User: The target is a DDE-type integrase/transposase/recombinase from Bacilli, possibly a single domain of it.

Target sequence: KKFKPGYSLSDHINRKNLIQTEPTKKNKVWSTDITYIPTQQGRDYLSTIMDRYTKKVIAWDLGKRMTVELVQKTLNKAIKSQDYPEAVILHSDQGSQYTSLEYEELLKYYGMTHSFSR

Starting minibinder: MAEDFSLAFEKLIELGEAFEGDDEKNMEVGRMLLILARARSRVRSPEIRDQIAAIFDEFFSNDPEEYSDDDLEEYADRLLDAAESDPDFRR

Co-folded model of the target and the binder:
């Protein structure tokens, strides 16, 4: 039986950039990312969600590692802060925290669509 | 001199914790954190990094918990303007 390198169940998900034009009102497209910041206590990873229309950071959190839990917590904060908007597109890179089944299930729970940068 | 901006990060994080429950102010602190994080990694100009540091020196020269929503937004806008003056910031 031949080895099929590089394939997993998650690799069959079509990960496209769905953002062709900038949004024209708030709570249509959110961008999320994790950025390194130096801290004395080792919570060096800043998870943010930004509304691409308003340019506001609508949620942020810190973590010691780039985990699914960190990005889930940030997403929950953003949803609550915006009073549970519908049909938001979430744009992220393809980091394992964002492509995990747990994160995809949370997006589906909130009725969100996942857009991926290249 | 905070060339890697470590002290500013620590103070902003403390401020965000102080604004827990005040969504508008907390969001502006988050914006400042993100601008600073991106500036740390992308801005190479010593002159522009000095401008950013000077804005934080001014910001923390007062008690930041006393700033209005508009004050925080203005400081975040000033930080963004300074960072964006470096062409490497927007890449």
């Amino acid at each position: 039986k031949k080895f099929k390198p590089g394939y997993s169940l998650s690799d069959h998900i079509n990960r496209k950039n769905l953002i062709q034009t900038e949004p024209t009102k708030k709570n249509k497209v959110w961008s999320t990312d994790i950025t390194y910041i130096p801290t004395q206590q080792g919570r060096d990873y800043l998870s943010t969600i930004m509304d691409r229309y308003t340019k506001k950071v609508i949620a942020w959190d810190l973590g010691k590692r780039m985990t699914v839990e960190l990005v889930q917590k940030t997403l929950n904060k953003a949803i609550k802060s915006q009073d549970y908007p519908e049909a938001v597109i979430l744009h992220s890179d393809q980091g394992s925290q964002y492509t995990s089944l747990e994160y995809e299930e949370l997006l589906k729970y909130y009725g969100m669509t996942h857009s991926f940068s290249r | 001199m905070a060339e890697d901006f470590s002290l500013a990060f620590e103070k902003l994080i403390e401020l965000g914790e102080a604004f827990e429950g005040d969504d508008e102010k907390n969001m502006e602190v988050g914006r400042m954190l993100l601008i600073l994080a991106r500036a740390r990694s992308r801005v190479r100009s010593p002159e522009i990094r000095d401008q950013i540091a000077a804005i934080f020196d001014e910001f923390f020269s007062n008690d930041p918990e006393e700033y209005s929503d508009d004050d925080l937004e203005e400081y975040a806008d000033r930080l963004l303007d300074a960072a964006e003056s470096d062409p490497d910031f927007r890449r």

Every structure and binding verdict here is a prediction from a modelled interface, not a measurement.

Evaluate N26G+R31P+L33V+R40Y against the starting design. In the binder's second helix, Asn26 hydrogen-bonds to the target's Trp60, Arg31 grazes Lys55 and Val57, Leu33 rests on Leu46 and Trp60, and Arg40 lies against Tyr36 and Pro38.

Expert: It is predicted to underperform by a wide margin, so the start remains the incumbent. No reliable bound arrangement emerges, leaving the new contacts unknown. Glycine and proline both tend to destabilize helices, but no single replacement can be blamed.

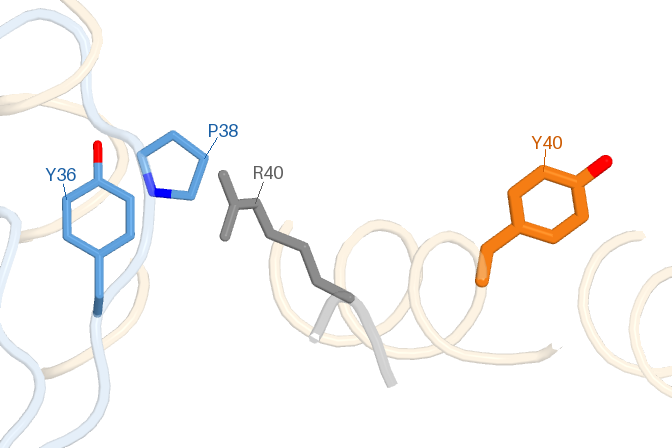
R40Y near the target's Tyr36 and Pro38, with the variant laid onto the earlier pose, the old side chain gray, the new one orange and target residues blue. These views use one predicted model apiece and draw its polar contacts as dashes; the text counts only contacts that most of the models share.

User: Is E24W harmful or helpful? The binder's Glu24, in helix 2, forms a salt bridge with the target's Lys56.

Expert: Neither; it is predicted to be roughly neutral and is not kept. Trp24 finds no lasting contact. The binder's Glu73 pairs with Lys56 instead, which may offset the loss, although Arg31 also brings its positive charge near that lysine.

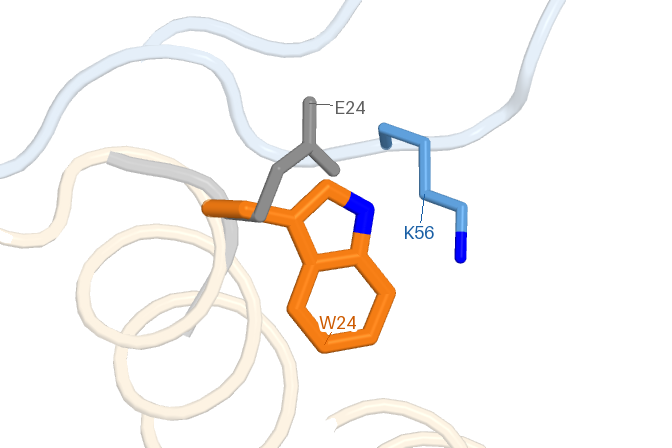
E24W with the target's Lys56.

User: Is P87E predicted to leave the target bound more firmly? The binder's Pro87 sits in a loop without steady target contact.

Expert: No, about as firmly in the prediction, so the incumbent stays. Glu87 does not engage the target either.

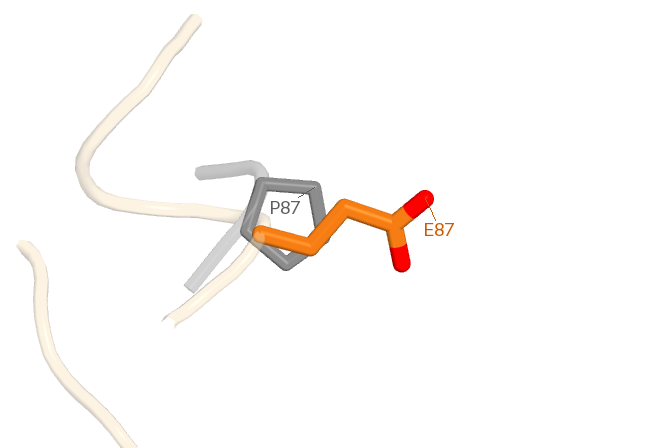
P87E, with no target residue close enough to draw.

User: Evaluate L33V alone. The binder's Leu33 nestles against the target's Leu46 and Trp60.

Expert: It probably underperforms the incumbent greatly, and is dropped. Val33 keeps Leu46 but loses Trp60, which the binder's Val29 now touches. The binder's Glu17 also loses its salt bridge to Arg43, and Ala37 its contact with Thr35. Valine seems too short to span this hydrophobic patch, and it suits helices less well. This could explain much of the first variant's result.

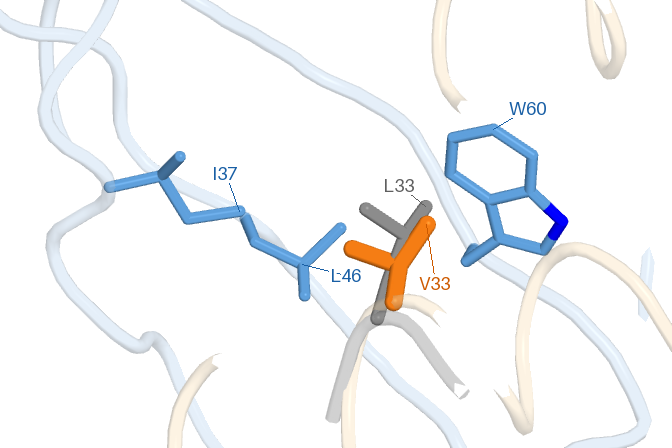
L33V among the target's Ile37, Leu46 and Trp60.

User: Is R31T harmful or helpful? The binder's Arg31 only brushes the target's Lys55 and Val57.

Expert: Helpful, by prediction, and this variant becomes the incumbent. Thr31 sits against Lys56 and hydrogen-bonds to the backbone of Val57. A compact polar group can reach the edge of this strand, and removing a positive charge beside two lysines plausibly helps too. The gain comes even though the binder's Glu17 and Glu24 lose their salt bridges to Arg43 and Lys56.

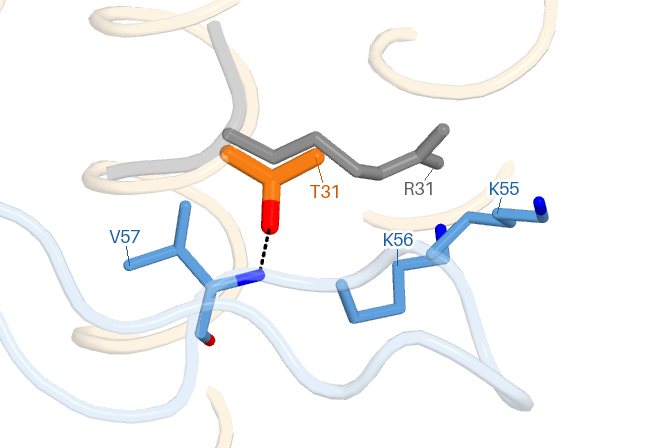
R31T beside the target's Lys55, Lys56 and Val57.

User: I'm curious whether S6T+E10T+D23V+M27Q is expected to hold the target more firmly. In binder helix 1, Ser6 skims the target's Pro38, while Glu10 touches Gln40 and hydrogen-bonds to its backbone. In helix 2, Asp23 grazes Ser81, and Met27 leans on Ile58 and Ser81.

Expert: Yes, more firmly in the prediction, and all four replacements join R31T in the incumbent. Thr6 fits against Pro38, Thr39 and Gln40. Thr10 preserves the Gln40 contacts, and Val23 still only grazes Ser81. Gln27 stays against Ile58 while adding hydrogen bonds to its backbone and to Ser81. Threonine's extra methyl group and glutamine's amide are plausible contributors, but their effects cannot be separated.

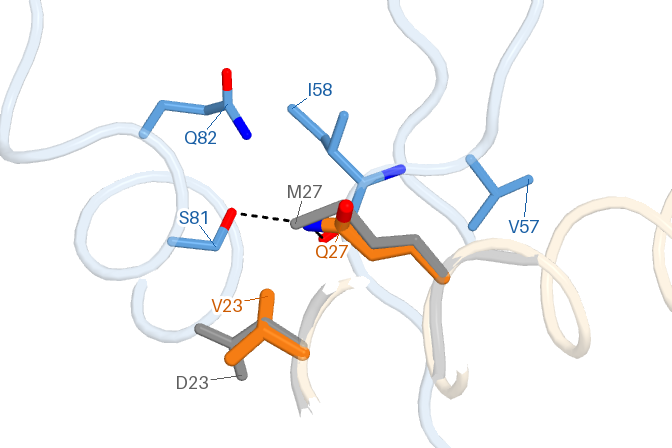
M27Q and D23V near the target's Val57, Ile58, Ser81 and Gln82.

User: Evaluate L34Y. The binder's Leu34, in helix 2, covers the target's Thr48, Met50 and Val57.

Expert: It probably matches the incumbent and is not adopted. Tyr34 covers the same residues, suggesting that this largely nonpolar surface has room for a ring but gains little from it.

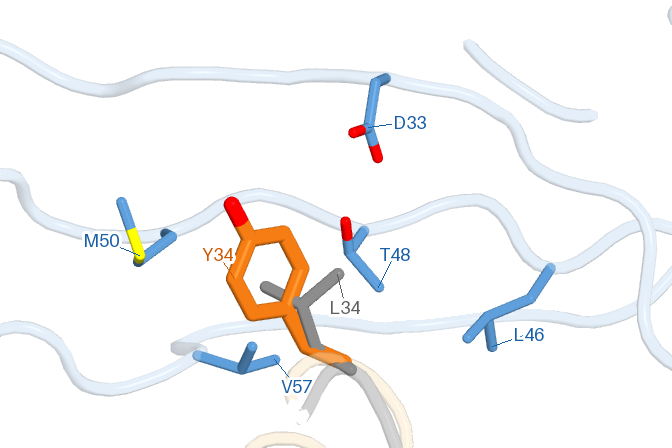
L34Y with the target's Asp33, Leu46, Thr48, Met50 and Val57.

User: Is F9L+Q27Y+T31I+R40L harmful or helpful? The binder's Phe9, in helix 1, rests on the target's Ile37 and Pro38. Gln27 hydrogen-bonds to Ile58 and Ser81, Thr31 to Val57, and Arg40 lies along Pro38.

Expert: Very harmful, by prediction, so it is set aside. The modelled complex is too uncertain to read contacts from. Isoleucine has no hydroxyl, tyrosine cannot copy glutamine's amide, and leucine is smaller than phenylalanine, so several anchors may be disturbed together.

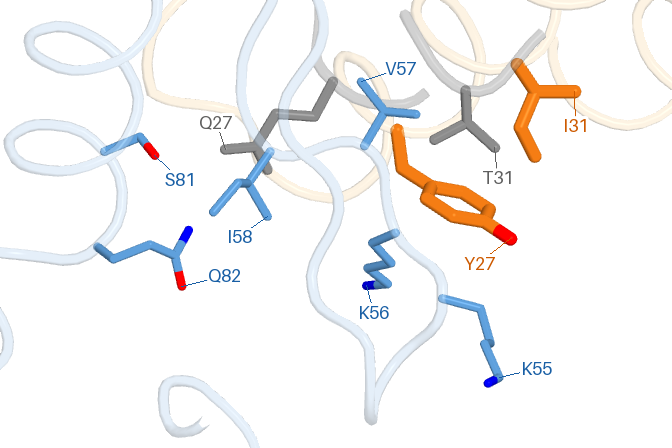
Q27Y and T31I near the target's Lys55 through Ile58, Ser81 and Gln82.

User: Does L7E tighten the predicted hold? The binder's Leu7, in helix 1, only just reaches the target's Gln40.

Expert: No, predicted binding is about as firm, and Leu7 stays. Glu7 is equally marginal to Gln40, so this rim position appears to tolerate a charge.

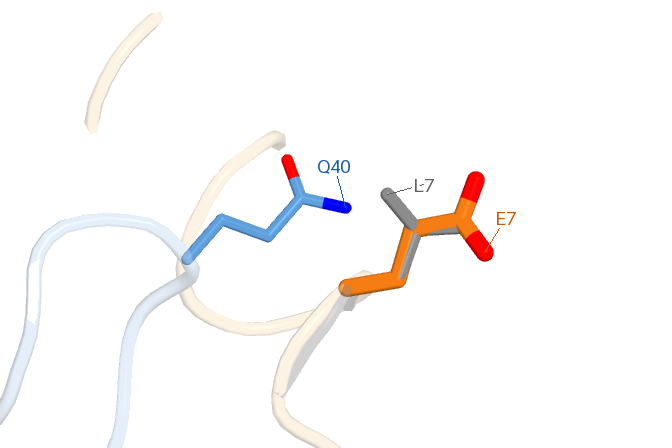
L7E beside the target's Gln40.

User: Evaluate L7M+T10E+L34I+A37K. The binder's Leu7 grazes the target's Gln40, Thr10 hydrogen-bonds to that residue's backbone, Leu34 covers Thr48, Met50 and Val57, and Ala37 in helix 2 skims Thr35 and Ile37.

Expert: It probably underperforms, and the incumbent stands. Met7 has no steady contact, Glu10 retains the Gln40 hydrogen bond, and Lys37 lies against Thr35 and hydrogen-bonds to it. However, Ile34 misses Met50, and the binder's Thr6 loses Gln40. The poorer packing may outweigh the added bond, though no replacement is isolated.

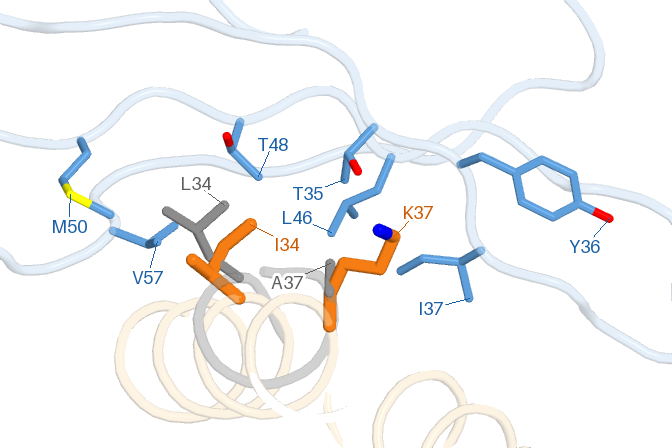
L34I and A37K with the target's Thr35, Ile37, Thr48, Met50 and Val57.

User: Is A82V harmful or helpful? The binder's Ala82, in helix 4, has no lasting target contact.

Expert: Neither; the prediction is roughly neutral, and it is not retained. Val82 likewise stays out of the interface.

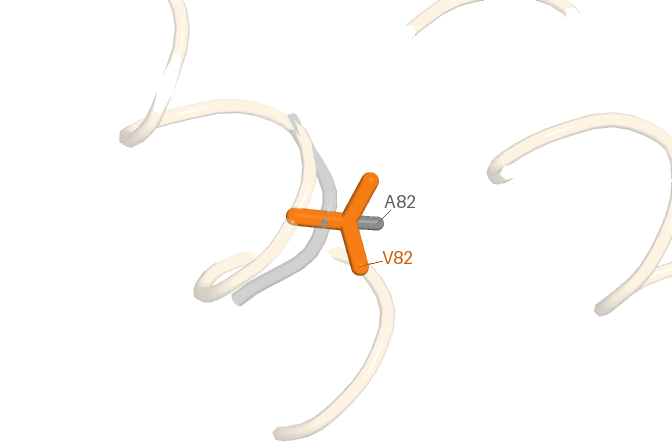
A82V, with no target residue near enough to show.

User: I'm curious whether T10E+Q27R+T31N+L34R is predicted to bind more firmly. The binder's Thr10, Gln27 and Thr31 hydrogen-bond to the target's backbone at Gln40, Ile58 and Val57 respectively. Gln27 also bonds to Ser81, and Leu34 covers Thr48, Met50 and Val57.

Expert: No, far less firmly in the prediction, so it is discarded. Glu10 and Asn31 keep their backbone bonds, but Thr6 again loses Gln40. Arg27 bonds to Ser81 and touches Ile58 without bonding to its backbone. Arg34 meets the same residues as leucine. The contacts alone hardly explain so large a drop; a charge on the nonpolar patch and the missing Ile58 bond are both suspects.

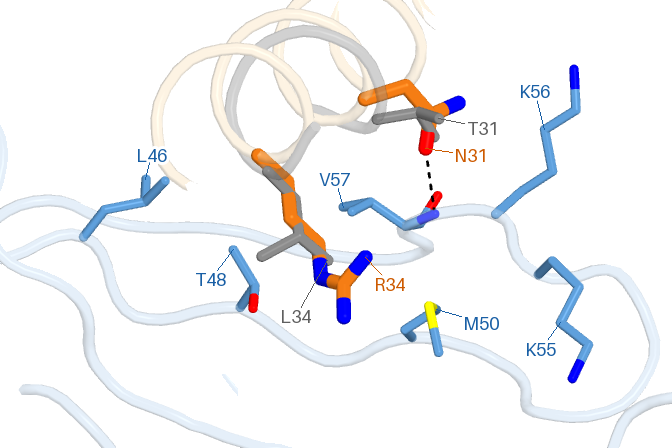
L34R and T31N with the target's Leu46, Thr48, Met50 and Lys55 through Val57.

User: Evaluate D71E. The binder's Asp71, in helix 4, makes no steady contact with the target.

Expert: It probably matches the incumbent, which stays. Glu71 keeps the charge, and its extra length brings no new contact.

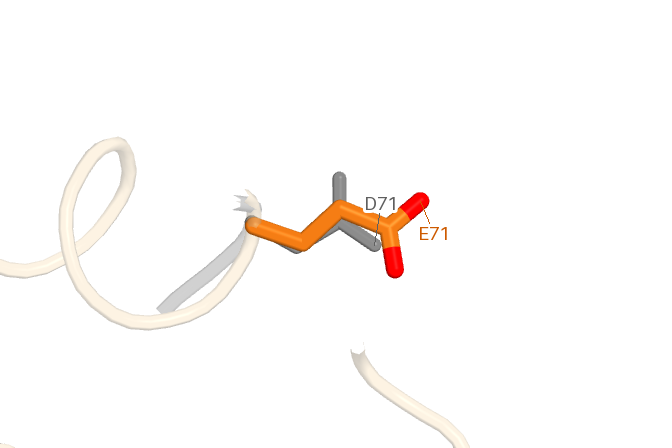
D71E, with no target residue within drawing range.

User: Is D50R harmful or helpful? The binder's Asp50, in helix 3, does not engage the target.

Expert: Neither, by prediction, and it is not carried forward. Arg50 also finds no partner. The binder's Arg40 comes near the target's like-charged Arg43, without evident cost.

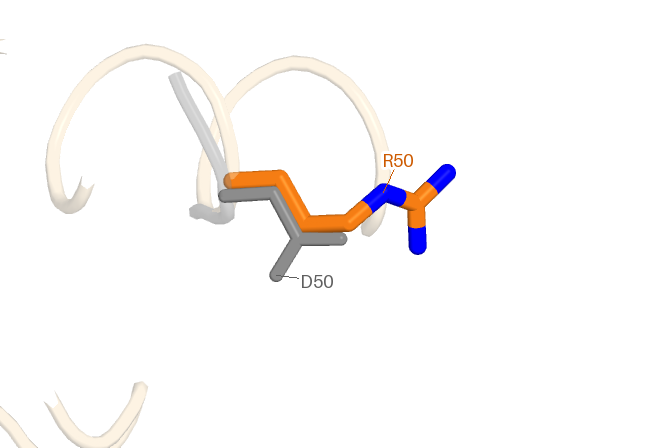
D50R, with no target residue close enough to appear.

User: Is V23D+T31N+S41Q+A82V expected to hold the target more firmly? The binder's Val23 grazes the target's Ser81, and Thr31 hydrogen-bonds to the Val57 backbone. Ser41, in helix 2, and Ala82 have no steady contacts.

Expert: No, about as firmly in the prediction, so nothing is adopted. Asp23 remains marginal and Val82 uninvolved. Asn31 keeps the Val57 bond and fits against Lys56 and Val57. Gln41 gains a hydrogen bond to Thr35, while the binder's Leu34 loses Met50. Effects could cancel, but asparagine looks like a workable substitute at 31, and valine at 23 seems dispensable.

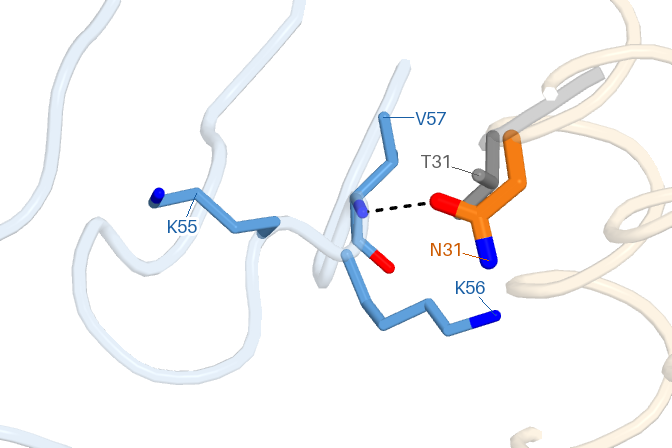
T31N beside the target's Lys55, Lys56 and Val57.

User: Evaluate D4M. The binder's Asp4, in a loop before helix 1, lightly brushes the target's Pro38.

Expert: It probably matches the incumbent and is not kept. Met4 makes no lasting contact, so the original touch seems to contribute little.

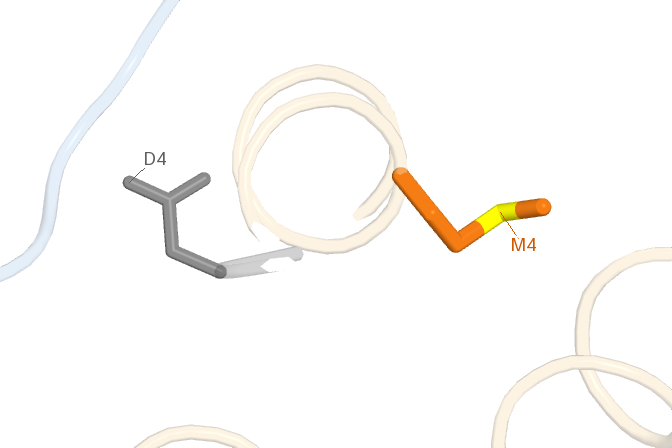
D4M, with the old binder laid onto the new pose and no target residue close enough to draw.

User: Is T6S+Q27R+E28R+E73A harmful or helpful? The binder's Thr6 rests on the target's Pro38, Thr39 and Gln40, and Gln27 hydrogen-bonds to Ile58 and Ser81. Glu28, in helix 2, forms a salt bridge with Lys56, which Glu73 in helix 4 grazes.

Expert: Harmful, by prediction, and the incumbent holds. Ser6 loses Gln40, though the binder's Leu7 settles against it. Arg27 again bonds to Ser81 but not to the Ile58 backbone. Arg28 puts a like charge beside Lys56, Ala73 has no steady contact, and Leu34 slips off Thr48 and Met50. Repulsion and lost packing are plausible causes, with their shares unresolved.

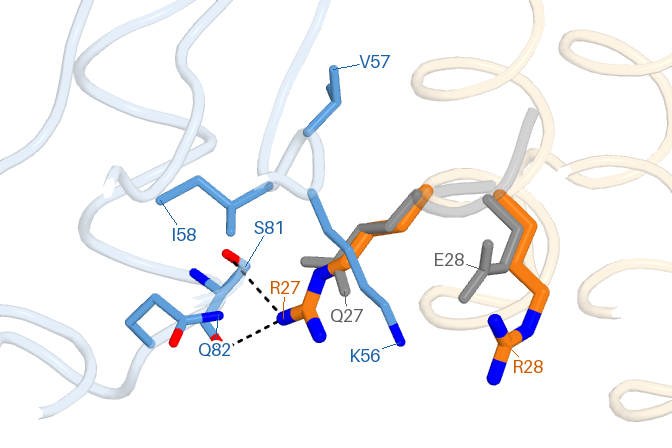
Q27R and E28R near the target's Lys56, Val57, Ile58, Ser81 and Gln82.

User: Is L7V predicted to leave the target bound more firmly? The binder's Leu7 is at the fringe of the target's Gln40.

Expert: No, about as firmly in the prediction, so Leu7 remains. Val7 also just grazes Gln40. Together with L7E, this suggests that neither size nor charge matters much here.

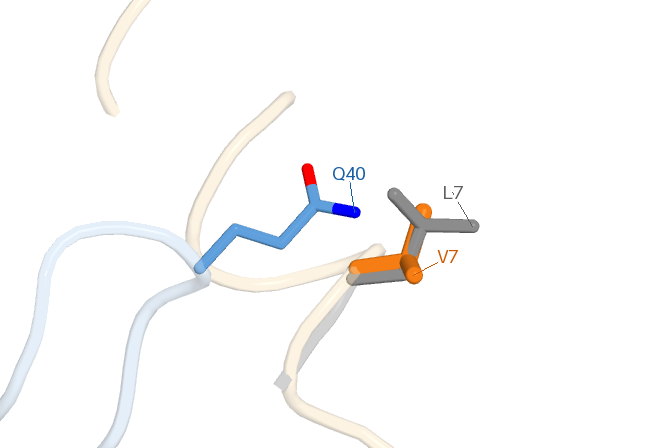
L7V beside the target's Gln40.

User: Which design comes out best, and what does this target want from a binder?

Expert: The best carries S6T+E10T+D23V+M27Q+R31T. It is predicted to bind better than the start, with a confidently modelled interface.

Final sequence: MAEDFTLAFTKLIELGEAFEGDVEKNQEVGTMLLILARARSRVRSPEIRDQIAAIFDEFFSNDPEEYSDDDLEEYADRLLDAAESDPDFRR

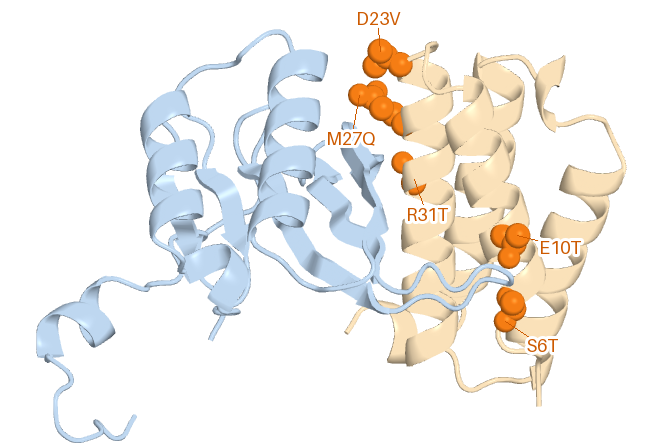
The final complex, with the target pale blue, the binder pale orange and side chains that differ from the start as orange spheres.

The predictions favor a helix 2 that combines hydrophobic packing with hydrogen bonds to the target's strands. The binder's Leu33 should reach both Leu46 and Trp60; shortening it to valine is the clearest single liability. Position 34 suits leucine or tyrosine over Thr48, Met50 and Val57. Around these, they favor a small, neutral polar residue at 31 for the Val57 backbone, and glutamine at 27 for the Ile58 backbone and Ser81. The best design also keeps Asn26 bonded to Trp60, Glu28 paired with Lys56, and Arg40 against Pro38.

In helix 1, the favored arrangement has Thr6, Phe9 and Thr10 along the target's loop from Ile37 to Gln40, with Ile13 against Leu62. Apart from 31, 33 and 34, these preferences rest on modelled contacts and combined replacements.

The replacements tried singly at binder positions 4, 7, 24, 50, 71, 82 and 87 barely move the predictions. Combined variants suggest avoiding helix-breaking residues in helix 2, positive charge beside the target's Lys56, arginine at 27 or 34, and trading the polar groups at 27 and 31 for bulkier, more hydrophobic ones.